# Designing a minibinder against bacterial ferredoxin

Target, bacterial ferredoxin: MTASKSLSRRTKPVIQALPDPCQSCLQQAEICREQARDAVRLKRFRAAFGLFTTASSLCRHVFSGKEADEPTRLRATECLRQIDIEMATYAELARTLERH

Starting binder: QYQLFILLPDGDVYLVTVHDVDDEELVDEVVEVVEQITGKPARVIYEEDEELENGRRMIILRVEVEDEGEVLVIARYVDEEELNQ

Co-folded model of the target and the binder:
Amino acid sequence: MTASKSLSRRTKPVIQALPDPCQSCLQQAEICREQARDAVRLKRFRAAFGLFTTASSLCRHVFSGKEADEPTRLRATECLRQIDIEMATYAELARTLERH
Amino acid sequence: QYQLFILLPDGDVYLVTVHDVDDEELVDEVVEVVEQITGKPARVIYEEDEELENGRRMIILRVEVEDEGEVLVIARYVDEEELNQ
């Protein structure tokens, strides 16, 4: 491990602190939801649930945070509700397809 | 190249662009970036690798940072045109 980190000269990471963490979290949650839906279309249900769970965690973080304004909290709540419905729907589908 | 979405326990969010890193090196690079941001030792406690269609890849990492708690990292493969938008 240590020797593999003593490496060639590569471009350093570009690190940017984002100015609106709550909006960034909601935007990332939407990205995860889109990829979860793609995983469902490919019948990769475990991957989809991991992605939906990650999206849910991001929305919960926004909802529980003290820095979000009320419209942002409402968006997080709606996103959470939608994710819960999607996960329940696809959990039933996944169980059915995995049997046959 | 990879774009890392990094959510710290305190709510701060970082976006990190990582260049010239192959798939085998990515997890080690994520730990190094988290250690650079937090200034504390870190280790991966959860990894889920999601390879999607067209070779696109998303990796979900939970990284435990000493005295800081759990950091969420979502690494996504992006090309340079996506970054310039």

Every structure and every effect on binding described here comes from computation, not experiment.

## Val13→Tyr, Val16→Phe and Val21→Glu

The binder's Val13 forms a backbone hydrogen bond with target Leu18 and rests against Leu18 and Pro21. Its strand neighbor Val16 touches target Ile15, while Val21, in a loop, grazes target Arg10. What do two aromatics and an acid do here?

Predicted binding is far weaker, and the starting design remains the current lead. No reliable complex emerges, so crowding along the strand is only a guess.

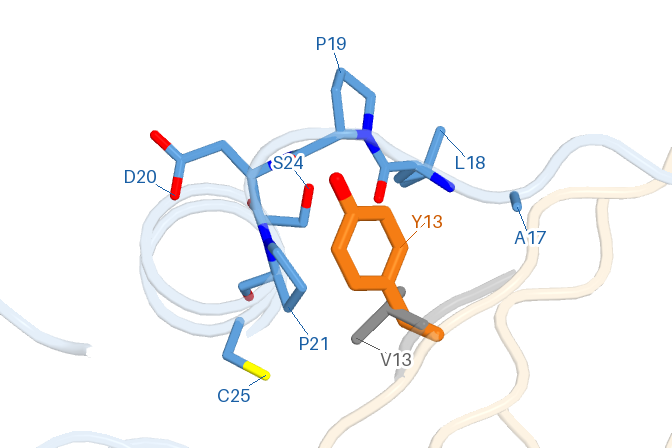
Val13→Tyr laid onto the earlier design's pose near target Leu18 and Pro21, with the old side chain gray, the new one orange and target residues blue. Only one of the repeated predictions is pictured each time, with dashes for its possible hydrogen bonds; the description keeps to bonds found in a majority of the models.

## Gly11→Tyr and Val13→Met

Gly11 skims target Pro21 and His61, close to where Val13 meets Leu18. How do larger side chains fare at both positions?

The design comes out far behind in the prediction. Tyr11 reaches target His61 and Met13 adds Cys25, but binder Leu7, Leu72 and Ile74 lose contact with the target's helices. The added bulk may prop the surfaces apart.

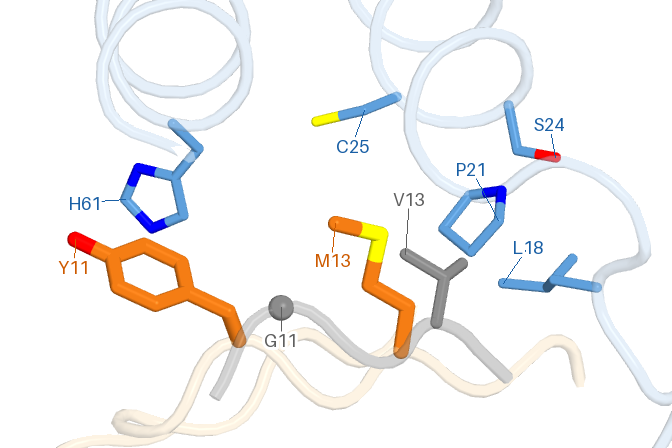
Val13→Met and Gly11→Tyr with target Leu18, Pro21, Cys25 and His61.

## Leu15→Glu and Leu52→Arg

Leu15 pairs its backbone with target Gln16 and touches Leu18, while Leu52 lies against target Gln35. What happens when both become charged?

Predicted binding hardly moves. Glu15 keeps both interactions, and Arg52 only brushes target Gln35 and Arg44. Neither leucine seems essential.

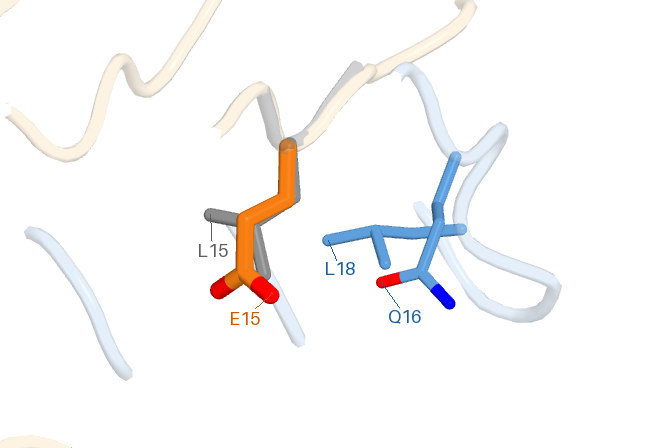
Leu15→Glu with target Gln16 and Leu18.

## Val16→Ser and Glu48→Ile

Val16 sits against target Ile15, and Glu48 grazes target Arg46, Ala47 and Gly50. What comes of making the first polar and the second hydrophobic?

The pair is predicted to diminish binding. Ser16 still touches Ile15 and adds a hydrogen bond to the target's Val14 backbone, while Ile48 finds no steady partner. That bond may not repay the loss of valine's nonpolar surface and preference for strands.

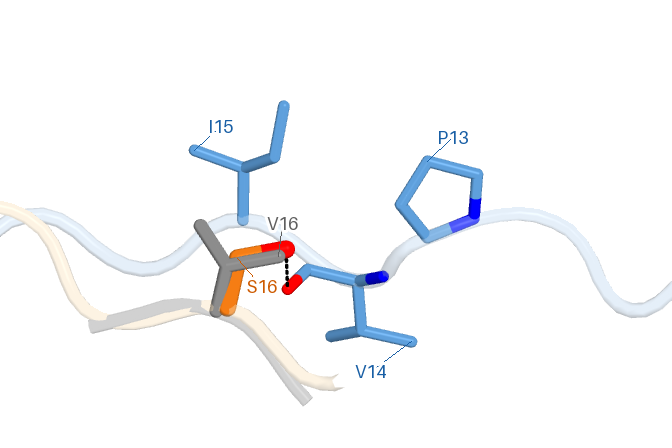
Val16→Ser with target Pro13, Val14 and Ile15.

## Val13→Tyr, Val16→Trp and Val18→Asp

Val13 contacts target Leu18 and Pro21, Val16 contacts Ile15, and Val18 just reaches Pro13. How does the binder's strand respond to replacing all three?

It falls far behind in the prediction, with no dependable docking arrangement. Both designs with aromatics at 13 and 16 behave this way, suggesting limited room without singling out either position.

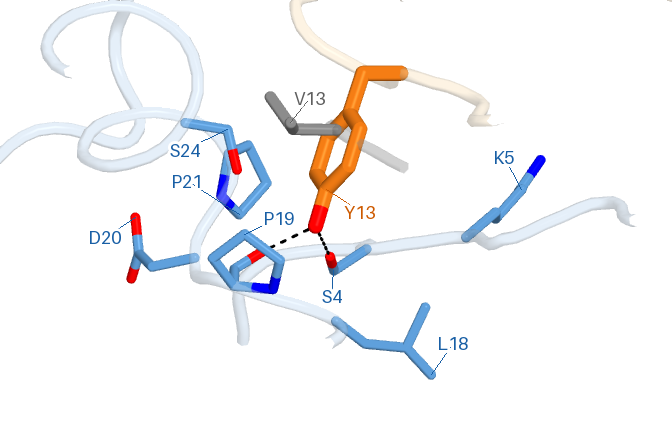
Val13→Tyr with nearby target residues including Leu18, Pro21 and Ser24.

## Val33→Ile and Ile74→Phe

Val33, on the binder's helix, touches target Pro13, and Ile74, in its sheet, touches target Gln28 and Thr54. What does enlarging them do?

Predicted binding is weaker. Ile33 keeps Pro13 and Phe74 adds target Cys32 and Leu58, but binder Phe5 and Leu72 both lose Leu58. The new ring may displace its neighbors.

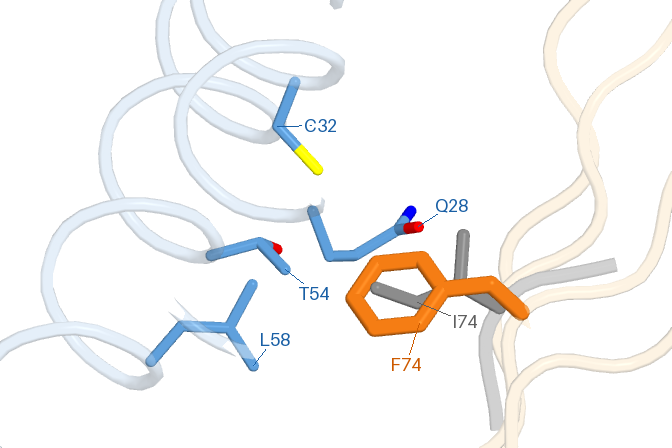
Ile74→Phe with target Gln28, Cys32, Thr54 and Leu58.

## Asp28→Asn and Ile74→Leu

The binder's Asp28 has no steady partner, while Ile74 meets target Gln28 and Thr54. Do these conservative substitutions matter?

The prediction is essentially level. Asn28 stays out of contact and Leu74 keeps both partners, suggesting that a similarly sized aliphatic residue fits.

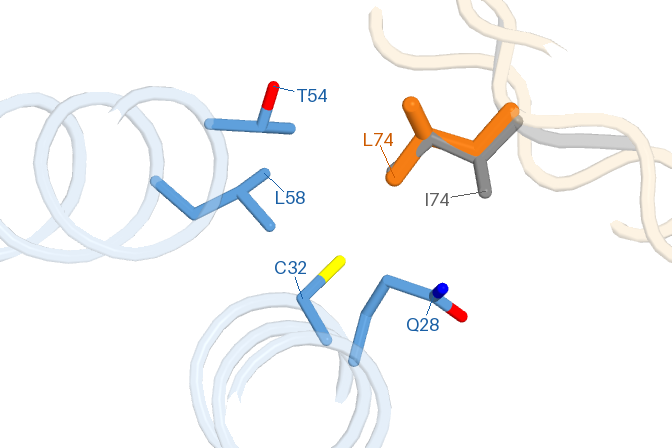
Ile74→Leu with target Gln28, Cys32, Thr54 and Leu58.

## Phe5→Tyr, Val33→Leu and Glu48→Lys

Phe5 nestles among target Ser24, Cys25, Gln28 and Leu58. Val33 touches target Pro13, and Glu48 skims Arg46. What follows from a hydroxyl, a longer side chain and a charge reversal?

Predicted binding drops sharply, and the complex is too uncertain to interpret. Burying the hydroxyl or placing lysine near arginine could be costly, but neither is tested alone.

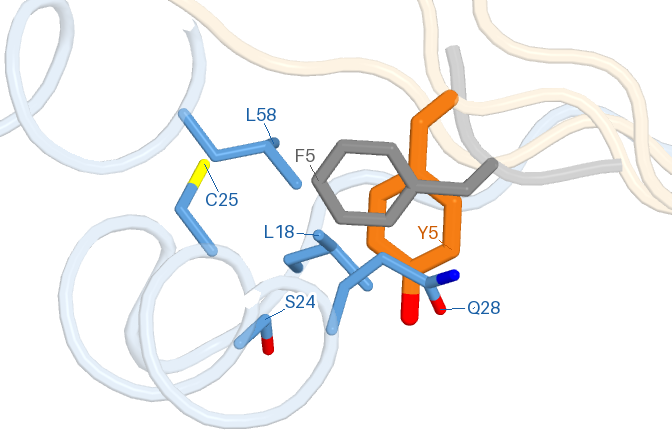
Phe5→Tyr with target Leu18, Ser24, Cys25, Gln28 and Leu58.

## Thr17→Ile, Glu48→Leu and Leu52→Asn

Thr17 pairs its backbone with target Val14, Glu48 grazes Ala47 and Gly50, and Leu52 touches Gln35. Where does this exchange of polar and nonpolar groups leave the design?

It runs about even with the current lead in the prediction. Ile17 keeps the pairing, Leu48 settles against target Ala47, Gly50 and Leu51, and Asn52 shifts to Asp38. Extra contact need not bring a net gain.

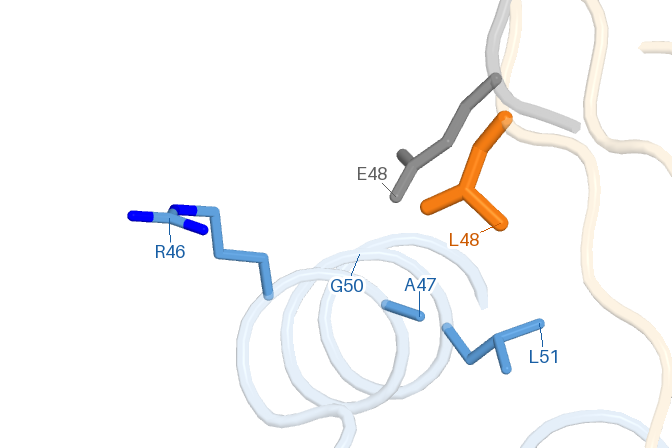
Glu48→Leu with target Arg46, Ala47, Gly50 and Leu51.

## Gly11→Trp and Leu15→Tyr

Gly11 lightly touches target Pro21 and His61, and Leu15 meets Gln16 and Leu18. How do aromatics suit these positions?

They are predicted to diminish binding greatly. Trp11 contacts target His61 and Gly65, and Tyr15 keeps leucine's interactions, so the contacts offer no explanation. Both bulky replacements of Gly11 accompany large losses, hinting that its small size or flexibility matters.

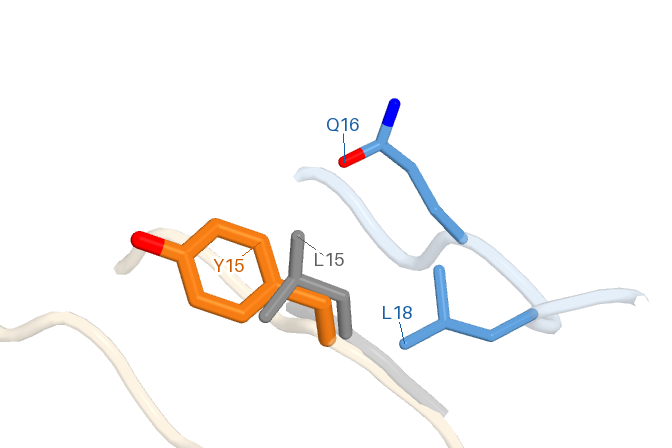
Leu15→Tyr with target Gln16 and Leu18.

## Glu48→Leu and Ile60→Val

Glu48 skims target Ala47 and Gly50, while Ile60 rests on Leu51 and Thr54. What is the effect of a hydrophobic residue at 48 and a shorter one at 60?

Predicted binding is about unchanged. Leu48 touches target Ala47, Gly50 and Leu51, while Val60 keeps only Thr54. The changes may offset each other, or both may matter little.

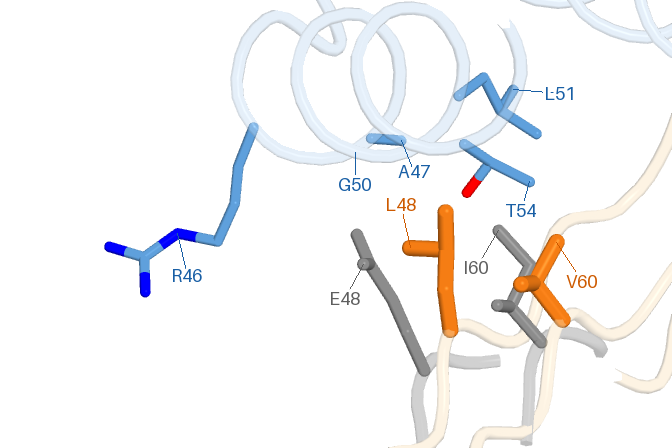
Glu48→Leu and Ile60→Val with target Ala47, Gly50, Leu51 and Thr54.

## Leu72→Tyr and Ile74→Val

Leu72 lies against target Leu58, and Ile74 against Gln28 and Thr54. What if one grows while the other shrinks?

The design comes out behind in the prediction. Tyr72 hydrogen-bonds to target Thr54 but leaves Leu58, and Val74 keeps only Gln28. Even with a new salt bridge from binder Asp12 to target Lys66, polar gains apparently cannot replace the lost packing.

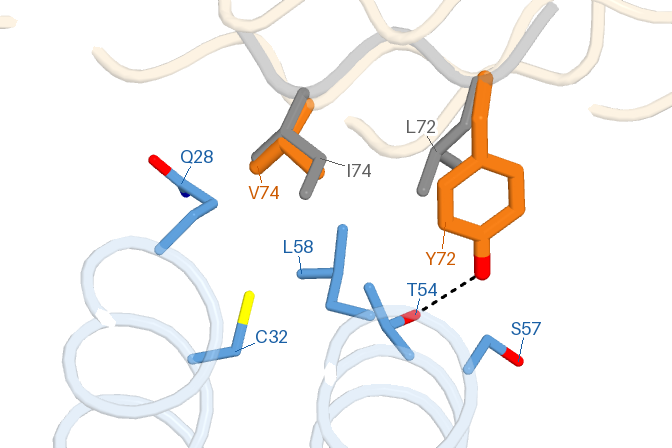
Ile74→Val and Leu72→Tyr with target Gln28, Thr54 and Leu58.

## Leu15→Gln and Ile60→Val

Leu15 meets target Gln16 and Leu18, and Ile60 meets Leu51 and Thr54. How does an amide at 15 combine with a shorter side chain at 60?

Predicted binding is stronger, and this design becomes the current lead. Gln15 keeps leucine's interactions, while Val60 only grazes Thr54. Binder Glu50 gains a hydrogen bond involving backbone with target Gln35, and binder Leu52 reaches Asp38 and Leu42. The sheet may sit more favorably, though neither substitution can take sole credit.

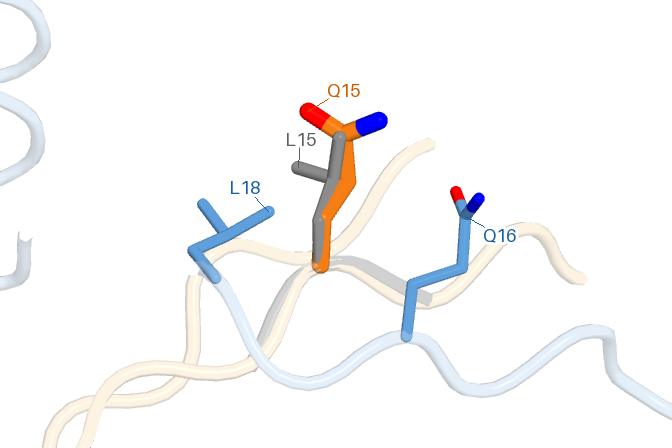
Leu15→Gln with target Gln16 and Leu18.

## Val18→Phe, Glu50→His and Glu53→Ser

In the current lead, Val18 has no steady partner. Glu50 bonds to target Gln35 and touches Ala47 and Leu51, and Glu53 forms a salt bridge with target Arg44. What comes of adding a ring and removing two acids?

The combination is predicted to boost binding and becomes the current lead. Phe18 covers target Pro13, as binder Val33 moves from Pro13 to Ile15, and binder Gln15 adds a hydrogen bond to Gln16. His50 keeps Ala47 and Leu51 but drops Gln35, and Ser53 gives up the salt bridge. A ring against proline is a plausible benefit, though it is not isolated.

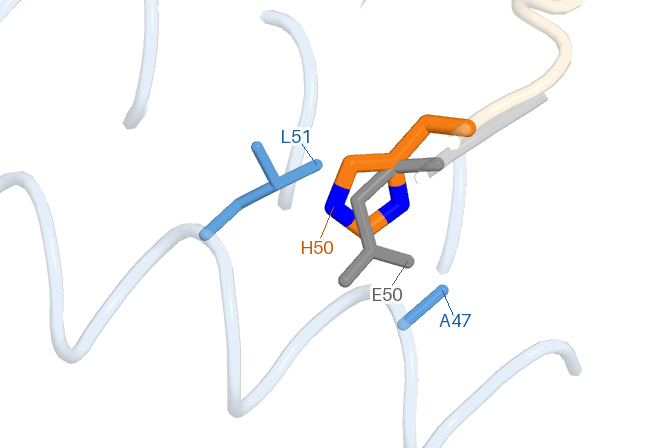
Glu50→His with target Ala47 and Leu51.

## Val13→Pro and Glu48→Leu

Val13 bonds to target Leu18 and touches Pro21, while Glu48 now rests on Gly50. How do proline and leucine compare?

They come out behind in the prediction. Pro13 keeps valine's contacts and Leu48 adds target Ala47 and Leu51, but binder His50 loses Ala47 and Ile74 loses Gln28. Leu48 appeared in neutral designs earlier, so suspicion falls on proline, which lacks a backbone NH and suits strands poorly.

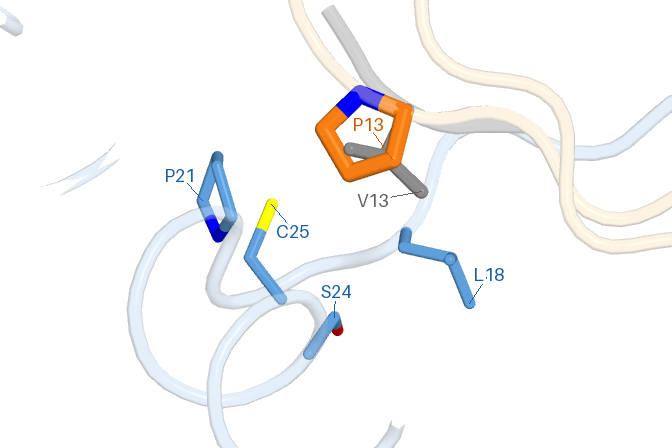
Val13→Pro with target Leu18, Pro21, Ser24 and Cys25.

## Glu32→Leu, Glu48→Asp and His50→Trp

The binder's Glu32 has no steady partner, Glu48 touches target Gly50, and His50 touches Ala47 and Leu51. What do these three substitutions bring?

Predicted binding is weaker. Leu32 and Asp48 make no lasting contact, while Trp50 spans target Ala47, Gly50 and Leu51. The larger ring may merely take over Glu48's contact, and the cause of the loss is unclear.

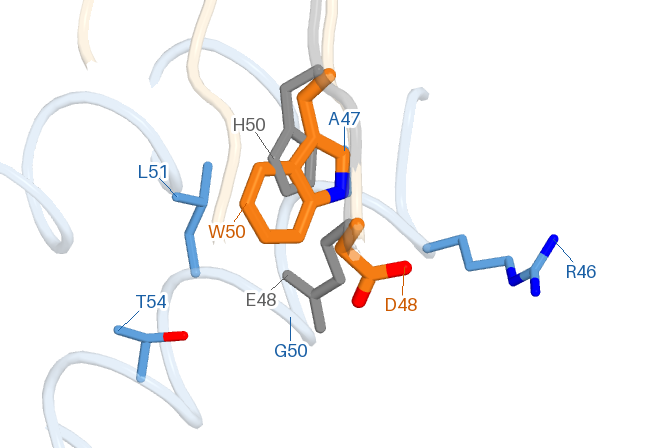
His50→Trp and Glu48→Asp with target Ala47, Gly50 and Leu51.

## Phe5→Asn and Val33→Ile

Phe5 sits among target Ser24, Cys25, Gln28 and Leu58, and Val33 touches Ile15. What happens with a small amide at 5 and an extra methyl at 33?

The pair is predicted to diminish binding. Ile33 keeps Ile15, but Asn5 only brushes the target, and binder Gln15, Thr17 and Glu51 each lose a hydrogen bond. Removing the ring probably leaves a gap that unsettles the wider interface.

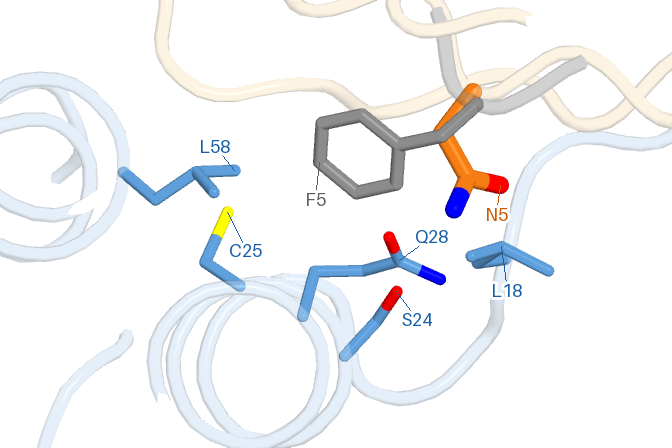
Phe5→Asn with target Ser24, Cys25, Gln28 and Leu58.

## His19→Arg and Gln36→Glu

His19 grazes target Thr11 and Val14, and Gln36 grazes Ile15. Does charge here make a difference?

The prediction stays about the same. Arg19 has no steady partner and Glu36 still skims Ile15, as might be expected at the rim of an interface.

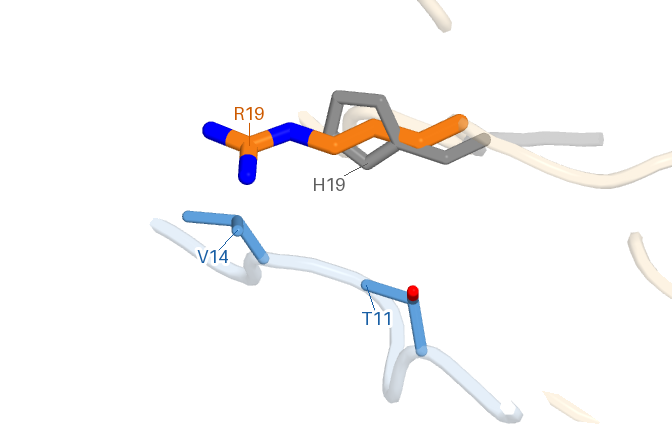
His19→Arg with target Thr11 and Val14.

## Val13→Pro, Val33→Ala and Glu48→Leu

Val13 meets target Leu18 and Pro21, Val33 meets Ile15, and Glu48 meets Gly50. How does the proline and leucine pair fare alongside alanine at 33?

This design trails the current lead in the prediction. Pro13 holds its contacts and Leu48 adds target Ala47 and Leu51, but Ala33 leaves Ile15 and binder Gln15 loses its extra hydrogen bond. The pair lost ground without alanine too, so Ala33's share is uncertain.

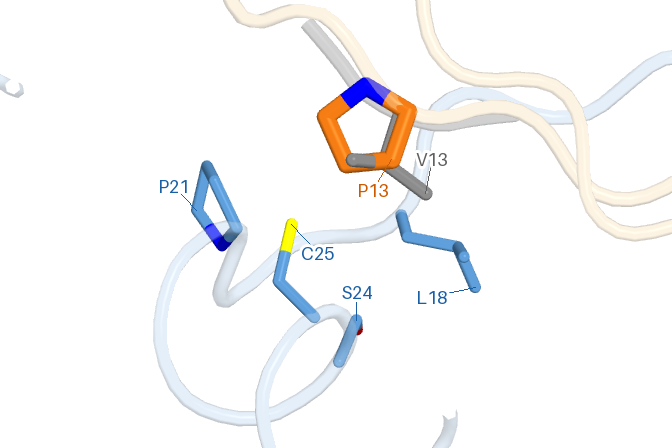
Val13→Pro with target Leu18, Pro21, Ser24 and Cys25.

## What this target wants from a binder

The best design carries Leu15→Gln, Val18→Phe, Glu50→His, Glu53→Ser and Ile60→Val. Its modelled interface is confident, and its predicted binding is far stronger than the starting design's.

Final binder: QYQLFILLPDGDVYQVTFHDVDDEELVDEVVEVVEQITGKPARVIYEEDHELSNGRRMIVLRVEVEDEGEVLVIARYVDEEELNQ

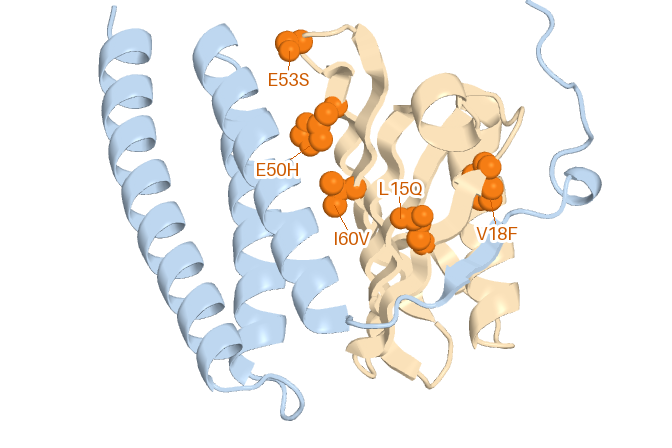
The whole final complex, with the target pale blue, the binder pale orange and side chains that differ from the start as orange spheres.

The predictions favor a binder strand whose residues 13, 15 and 17 pair through their backbones with target Leu18, Gln16 and Val14. Compact valines suit 13 and 16, while the best design places glutamine at 15 and an aromatic ring at 18, over target Pro13. Binder Val33 and Ile37 help cover target Ile15.

Against the target's helices, the predictions favor hydrophobic residues of fitting size: Phe5 among target Ser24, Cys25, Gln28 and Leu58, Leu7 by Cys25 and His61, Leu72 on Leu58, and isoleucine or leucine at 74. Binder His50 and Met58 cover target Leu51, and Glu51 hydrogen-bonds to Arg44. Binder positions 19, 36 and 52 appear tolerant.

Since every design combines substitutions, the cautions are inferences. The predictions argue against bulk at 11, 13 and 16, proline at 13, polar groups at 5, and aromatics at 72 or 74, where a new contact can cost an existing one.